The binder covered a largely helical surface, mixing hydrophobic and charged side chains, on an Immunity protein 30 domain-containing protein from Cyanobacteriota.

Target sequence: MDENTLLSILKANKLMRYREEITAFENALMELAENPNSKYLRELHLVLDDKCQHQEVMFGLIHFLESFDVKEQLQAFIDVIPSLATSAPEWTKLLHNRILNDELAYLLYQDMLNSIDSLKRDTVNRLLTGMAQQCQPVNT

Starting minibinder, 81 residues: MSERERLLEEARRLFDRLERLAEEDIDRFVEALEASPLRERYPGRVRRIVEIAENLSPEYRRREIREHLAFLQRVVEHRIQ

Computed backbone of the complex, before any changes:
Amino acid sequence: MDENTLLSILKANKLMRYREEITAFENALMELAENPNSKYLRELHLVLDDKCQHQEVMFGLIHFLESFDVKEQLQAFIDVIPSLATSAPEWTKLLHNRILNDELAYLLYQDMLNSIDSLKRDTVNRLLTGMAQQCQPVNT
Amino acid sequence: MSERERLLEEARRLFDRLERLAEEDIDRFVEALEASPLRERYPGRVRRIVEIAENLSPEYRRREIREHLAFLQRVVEHRIQ
């Protein structure tokens, strides 16, 4: 089955409301994982959804994302944070915290964030800070 | 026992051994993982697990290794089926 069809299956079944959706999601994920292709890393991140009813099953996607080359996975994550923070803020926080707790990933993440243009970096940092819940409003 | 069932049992024994080594002796775990058939079939995943073993702090690297091994085991078993 081609990779675009497998991605469509992940997207169609990501909410996992029924056993059939869980099975379809898991089988498609396993097929993608047999021949990983980093071309789809951005789209794979965007399958994460806070409305998923079986977080333990969705965590398989987290492990799949983390099995790619660390620089490639971090670049894909950084690129999609604006979209991902809207559709899956809790999964975005989880990935961010997992990066912070991985010493190699943390160092690369800091370096990559310092290397992107300052406007994009400020936007990413603001989104990540906003998801950690603010205690008071800030006006400029 | 069918060939598929035998291959599944062999995979389970390999991953059980790797998981025990990861909990008991991280250096022996890395040696066993790199000497296993997984290194040639899944080189990116093996490299990632070795990076976790070498770079994460001891208090949670074993959890991360166990979770990545469990995922890789699911991939291997899916391929056998």

The binder's fifth helix lay across the target helices bearing Met30 and His63, while its fourth helix reached toward target Asp102 and Leu104. All structures and binding outcomes were computed, not measured. Each mutant was made from, and compared with, the best design so far, called the reference.

## Mutant 1: position 67

Binder glutamate 67, which lay against target His63 and hydrogen-bonded to it, was changed to serine. Introducing serine was predicted to leave binding intact. Ser67 only grazed His63, suggesting that the hydrogen bond contributed little. The starting design remained the reference.

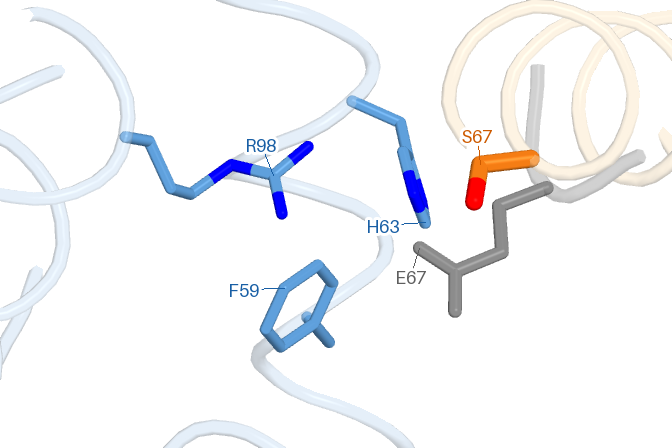
Glutamate 67 (gray) to serine (orange), with target Phe59, His63 and Arg98 in blue. Only one of the repeated predictions is pictured each time, with dashes for its possible hydrogen bonds; the discussion ignores those that don't recur across predictions.

## Mutant 2: position 17

Arginine 17, in the binder's first helix and without lasting target contact, was changed to glutamate. In the model, this mutant seemed to bind about as strongly as the reference. Glu17 also lay outside the interface, which probably made the charge reversal harmless. It was not kept.

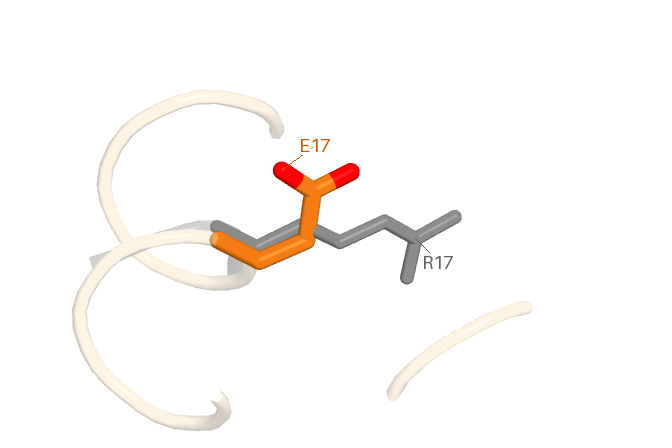
Arginine 17 to glutamate, with no target residue near enough to draw.

## Mutant 3: position 9

Glutamate 9, another first-helix residue that did not engage the target, was changed to arginine. With this change, the binder was expected to grip about as tightly as the reference. Arg9 found no partner either, and the reference stood.

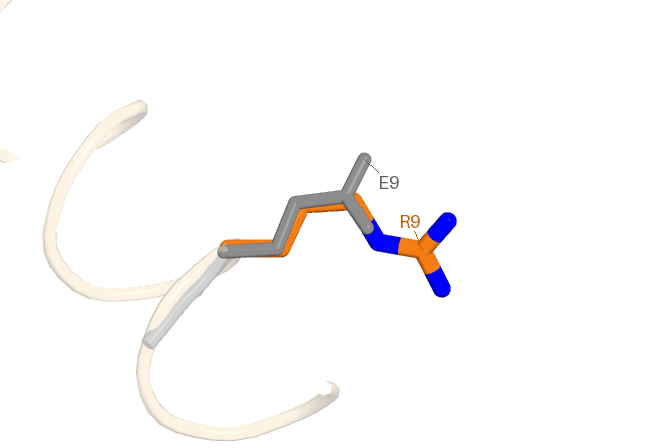
Glutamate 9 to arginine, too far from the target for any of its residues to appear.

## Mutant 4: position 74

Arginine 74, in the binder's fifth helix, was changed to isoleucine. It had formed a salt bridge with target Glu26 and rested on Met30. The change left the predicted hold far looser and was rejected. No reliable bound arrangement emerged, so new contacts could not be assigned. A short, branched hydrocarbon cannot pair with glutamate, making the missing salt bridge a plausible cause.

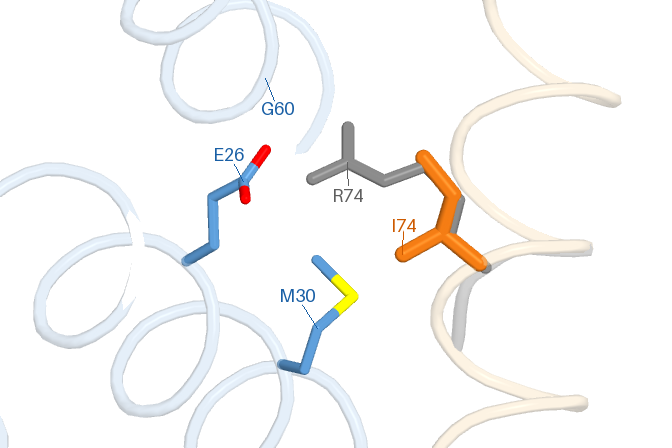
Arginine 74 to isoleucine, overlaid on the reference pose, with target Glu26, Met30 and Gly60.

## Mutant 5: position 68

Histidine 68, a fifth-helix residue pressed against target His63 and Glu66, was changed to glutamine. The computed verdict was improved binding. Gln68 hydrogen-bonded to the backbone of target His63 and touched Ser67, although binder Glu67 lost its hydrogen bond to His63. The flexible amide may have reached a partner that the rigid ring could not. This mutant became the reference.

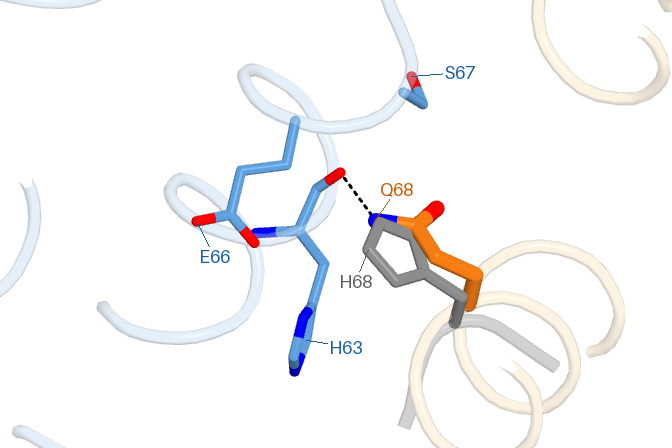
Histidine 68 to glutamine, with target His63, Glu66 and Ser67.

## Mutant 6: position 71

Phenylalanine 71, in the binder's fifth helix, was changed to alanine. Its ring had nestled among target Met30, Ala33, Gly60, His63 and Phe64. The predicted effect on binding was a large loss, and the mutant could not be placed on the target with confidence. A methyl group presumably left this mostly hydrophobic pocket empty. Phe71 was retained.

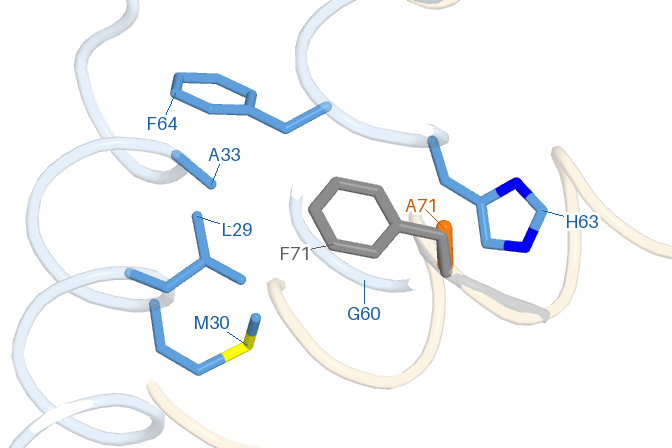
Phenylalanine 71 to alanine, overlaid on the reference pose, with target Leu29, Met30, Ala33, Gly60, His63 and Phe64.

## Mutant 7: position 56

Leucine 56, in a binder loop touching target Asp102, was changed to phenylalanine. Introducing the ring was predicted to lower binding. Phe56 still met only Asp102, while binder Arg45 left target Ala33 and hydrogen-bonded to the His63 backbone instead. The extra bulk may have shifted the interface without finding a hydrophobic partner. Leucine was kept.

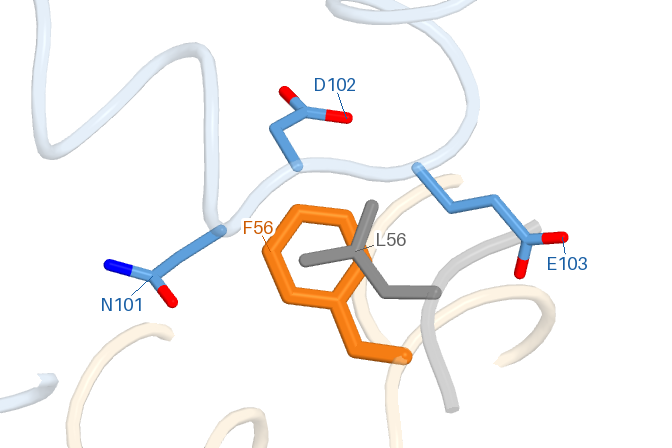
Leucine 56 to phenylalanine, with target Asn101, Asp102 and Glu103.

## Mutant 8: position 78

Histidine 78, late in the binder's fifth helix, was changed to arginine. It had touched target Met30 and hydrogen-bonded to Glu34. The modelled mutant seemed to bind less strongly than the reference. Arg78 kept the Met30 contact and hydrogen-bonded to target Asn27, but both it and the backbone of binder Arg79 lacked the earlier bonds to Glu34. Binder Arg74 also came off Met30. The new bond apparently did not repay these losses, and the change was dropped.

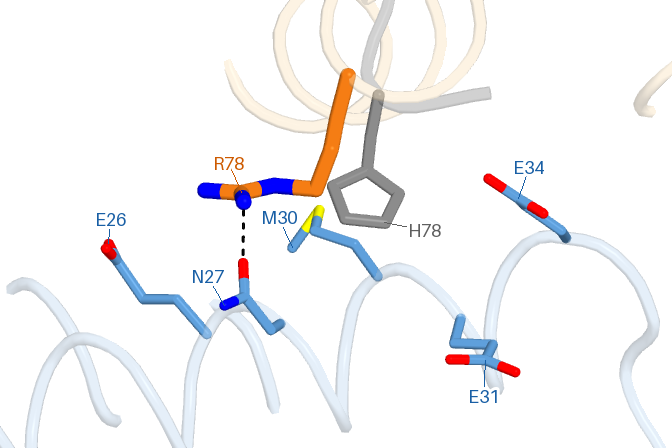
Histidine 78 to arginine, with target Asn27, Met30 and Glu34.

## Mutant 9: position 42

Tyrosine 42, a binder loop residue that only brushed target Glu34, was changed to aspartate. The binder was then expected to grip more loosely than the reference. Asp42 made no lasting contact, and packing was lost between binder Arg45, Asn55 and Tyr60 and target Ala33, Leu104 and Asn101, respectively. Repulsion from Glu34 or an altered loop might have been responsible. Tyrosine stayed.

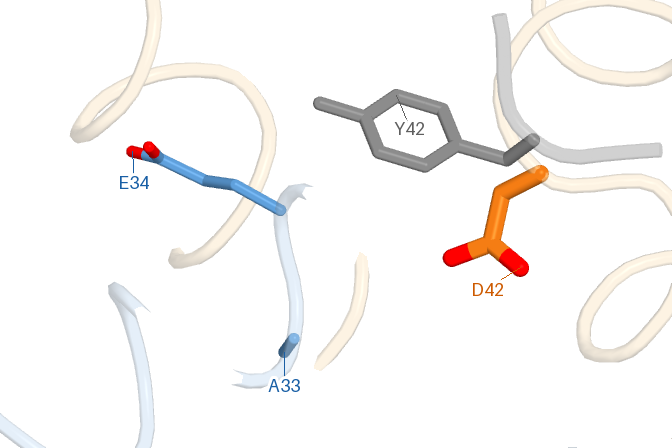
Tyrosine 42 to aspartate, with target Ala33 and Glu34.

## Mutant 10: position 45

Arginine 45, in the binder's fourth helix, was changed to asparagine. It had hydrogen-bonded to the backbone of target Ala33 and leaned on Ala33, Phe64 and Ser67. The change left the predicted hold far tighter, and this mutant became the reference.

Asn45 itself scarcely reached Ser67, but its neighbours rearranged. Binder Arg48 exchanged a hydrogen bond to the backbone of target Glu66 for a salt bridge with that residue, leaving Ser67 and approaching the like-charged target Arg98. Binder Gln68 gained a hydrogen bond to target His63, while binder Glu67 stopped packing there. Removing the long side chain may have let these neighbours settle into better polar pairings.

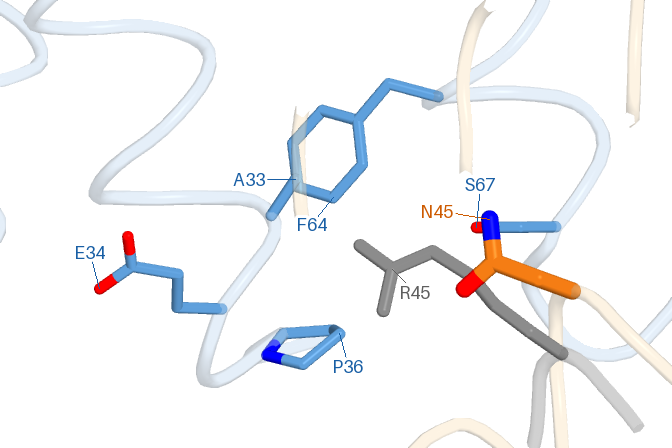
Arginine 45 to asparagine, with target Ala33, Phe64 and Ser67.

## Mutant 11: position 63

Binder arginine 63, in the fifth helix but without persistent target contact, was changed to valine. The computed verdict was unchanged binding. Val63 was equally uninvolved, which likely explained the result, and it was not carried forward.

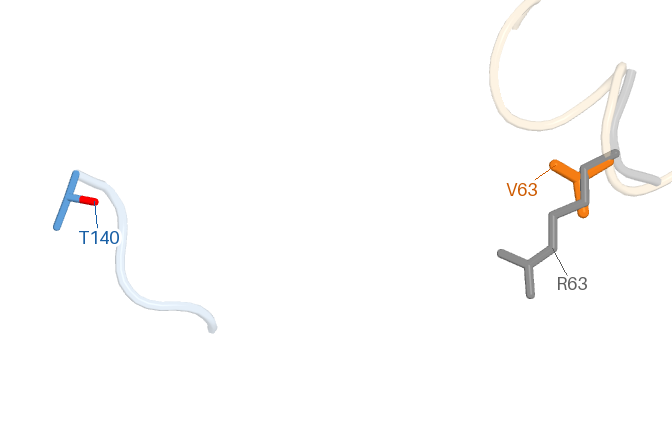
Binder arginine 63 to valine, with target Thr140.

## Mutant 12: position 51

Glutamate 51, in the binder's fourth helix, was changed to histidine. It had touched target Leu104 in the starting design but had no stable contact in the reference. The prediction for binding was a gain. His51 hydrogen-bonded to target Asp102 and lay against both Asp102 and Leu104. A ring able to donate a hydrogen bond probably suited this aspartate and leucine pair better than another negative charge. This mutant became the reference.

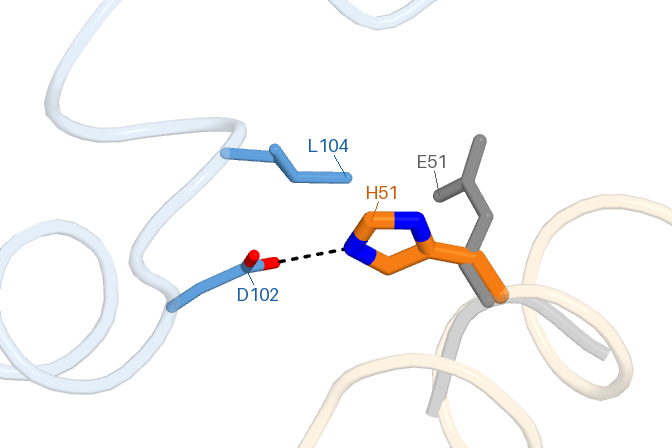
Glutamate 51 to histidine, with target Asp102 and Leu104.

## Mutant 13: position 71

Binder phenylalanine 71, now surrounded by target Leu29, Met30, Ala33, Gly60, His63 and Phe64, was changed to methionine. Introducing methionine was predicted to lower binding. Met71 stayed in the pocket but no longer reached Ala33 or Phe64. The slender hydrophobic chain appeared to fill the space better than alanine but less fully than the ring, which was retained.

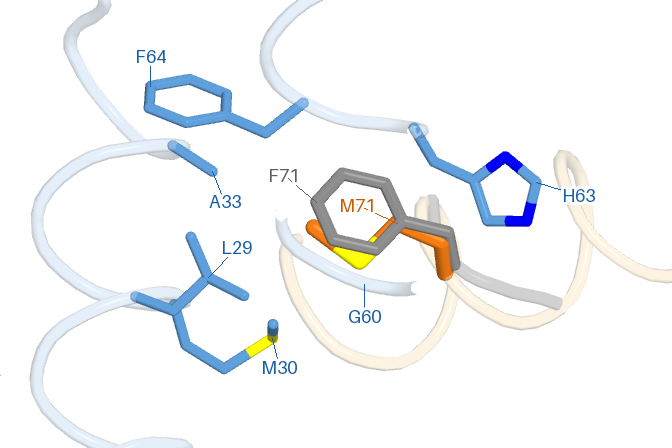
Phenylalanine 71 to methionine, with target Leu29, Met30, Ala33, Gly60, His63 and Phe64.

## Mutant 14: position 79

Arginine 79, near the binder's C terminus, was changed to methionine. It had rested on target Glu34 and shared a backbone hydrogen bond with it. In the model, this mutant seemed to bind about as strongly as the reference. Met79 preserved the packing without the bond, suggesting that neither that bond nor the positive charge was essential. The reference stood.

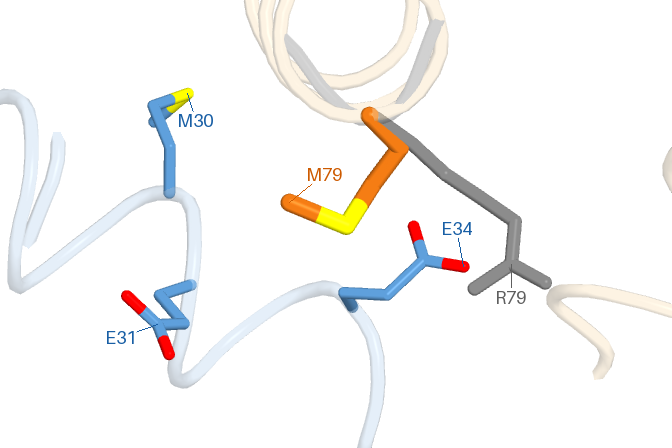
Arginine 79 to methionine, with target Met30, Glu31 and Glu34.

## Mutant 15: position 47

Arginine 47, which skimmed target Ser67, Phe68 and Asp69 from the binder's fourth helix, was changed to lysine. With lysine in place, the binder was expected to grip about as tightly as the reference. Lys47 made only glancing contact with Asp69, and an exchange of like charges at the rim probably mattered little. It was not adopted.

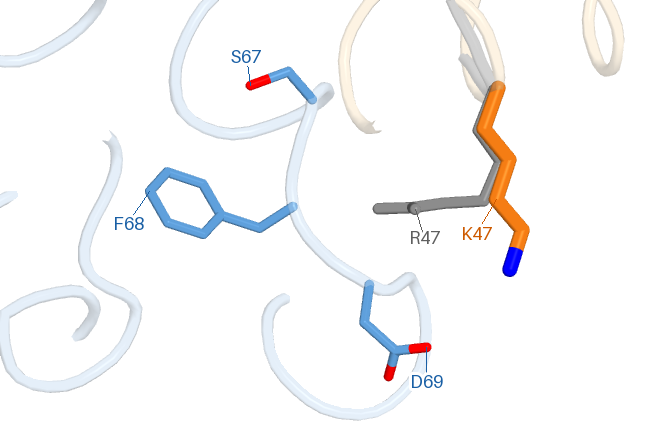
Arginine 47 to lysine, with target Ser67, Phe68 and Asp69.

## Mutant 16: position 71

Binder phenylalanine 71, still in the pocket lined by target Leu29, Met30, Ala33, Gly60, His63 and Phe64, was changed to glutamine. This left the predicted hold far looser, with no trustworthy model of the complex. Glutamine resembles methionine in size, so its poorer showing suggested a cost for burying a polar amide here. The change was rejected.

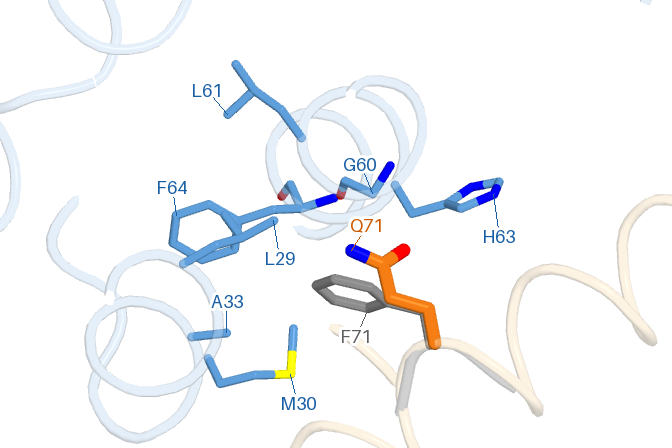
Phenylalanine 71 to glutamine, overlaid on the reference pose, with target Leu29, Met30, Ala33, Gly60, His63 and Phe64.

## The final design and the target's preferences

The best design was mutant 12, which combined histidine 68 to glutamine, arginine 45 to asparagine and glutamate 51 to histidine. It was predicted to bind far better than the starting design, through a confidently modelled interface.

Final sequence: MSERERLLEEARRLFDRLERLAEEDIDRFVEALEASPLRERYPGNVRRIVHIAENLSPEYRRREIREQLAFLQRVVEHRIQ

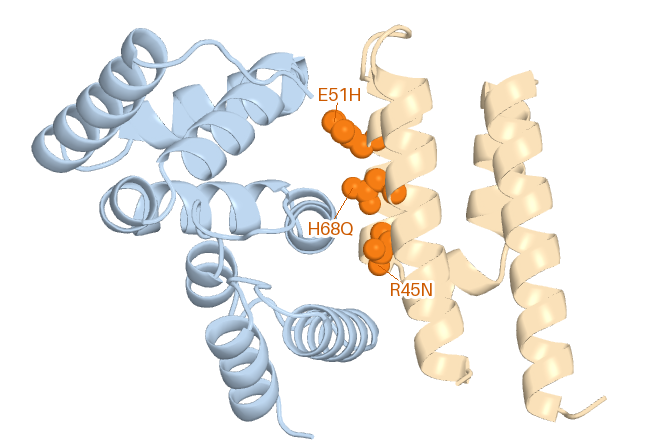
The final complex, with the target in pale blue, the binder in pale orange and the side chains that differ from the start as orange spheres.

The predictions favored a large hydrophobic side chain at binder position 71, best of all phenylalanine among those tried, in the pocket between target Met30 and Phe64. Around it they favored matched polar partners: binder Arg74 for target Glu26, His78 for Glu34, and Gln68 for His63 and Glu66. On the fourth helix they preferred asparagine to the longer arginine at 45, with Arg48 bridging target Glu66 and Asp102, and histidine at 51 against Asp102 and Leu104.

Binder positions 9, 17, 47, 63, 67 and 79 each tolerated the one change tried. The choices to avoid, according to the predictions, were a small or polar residue at 71 and isoleucine at 74, followed by methionine at 71, arginine at 78, phenylalanine at 56 and aspartate at 42.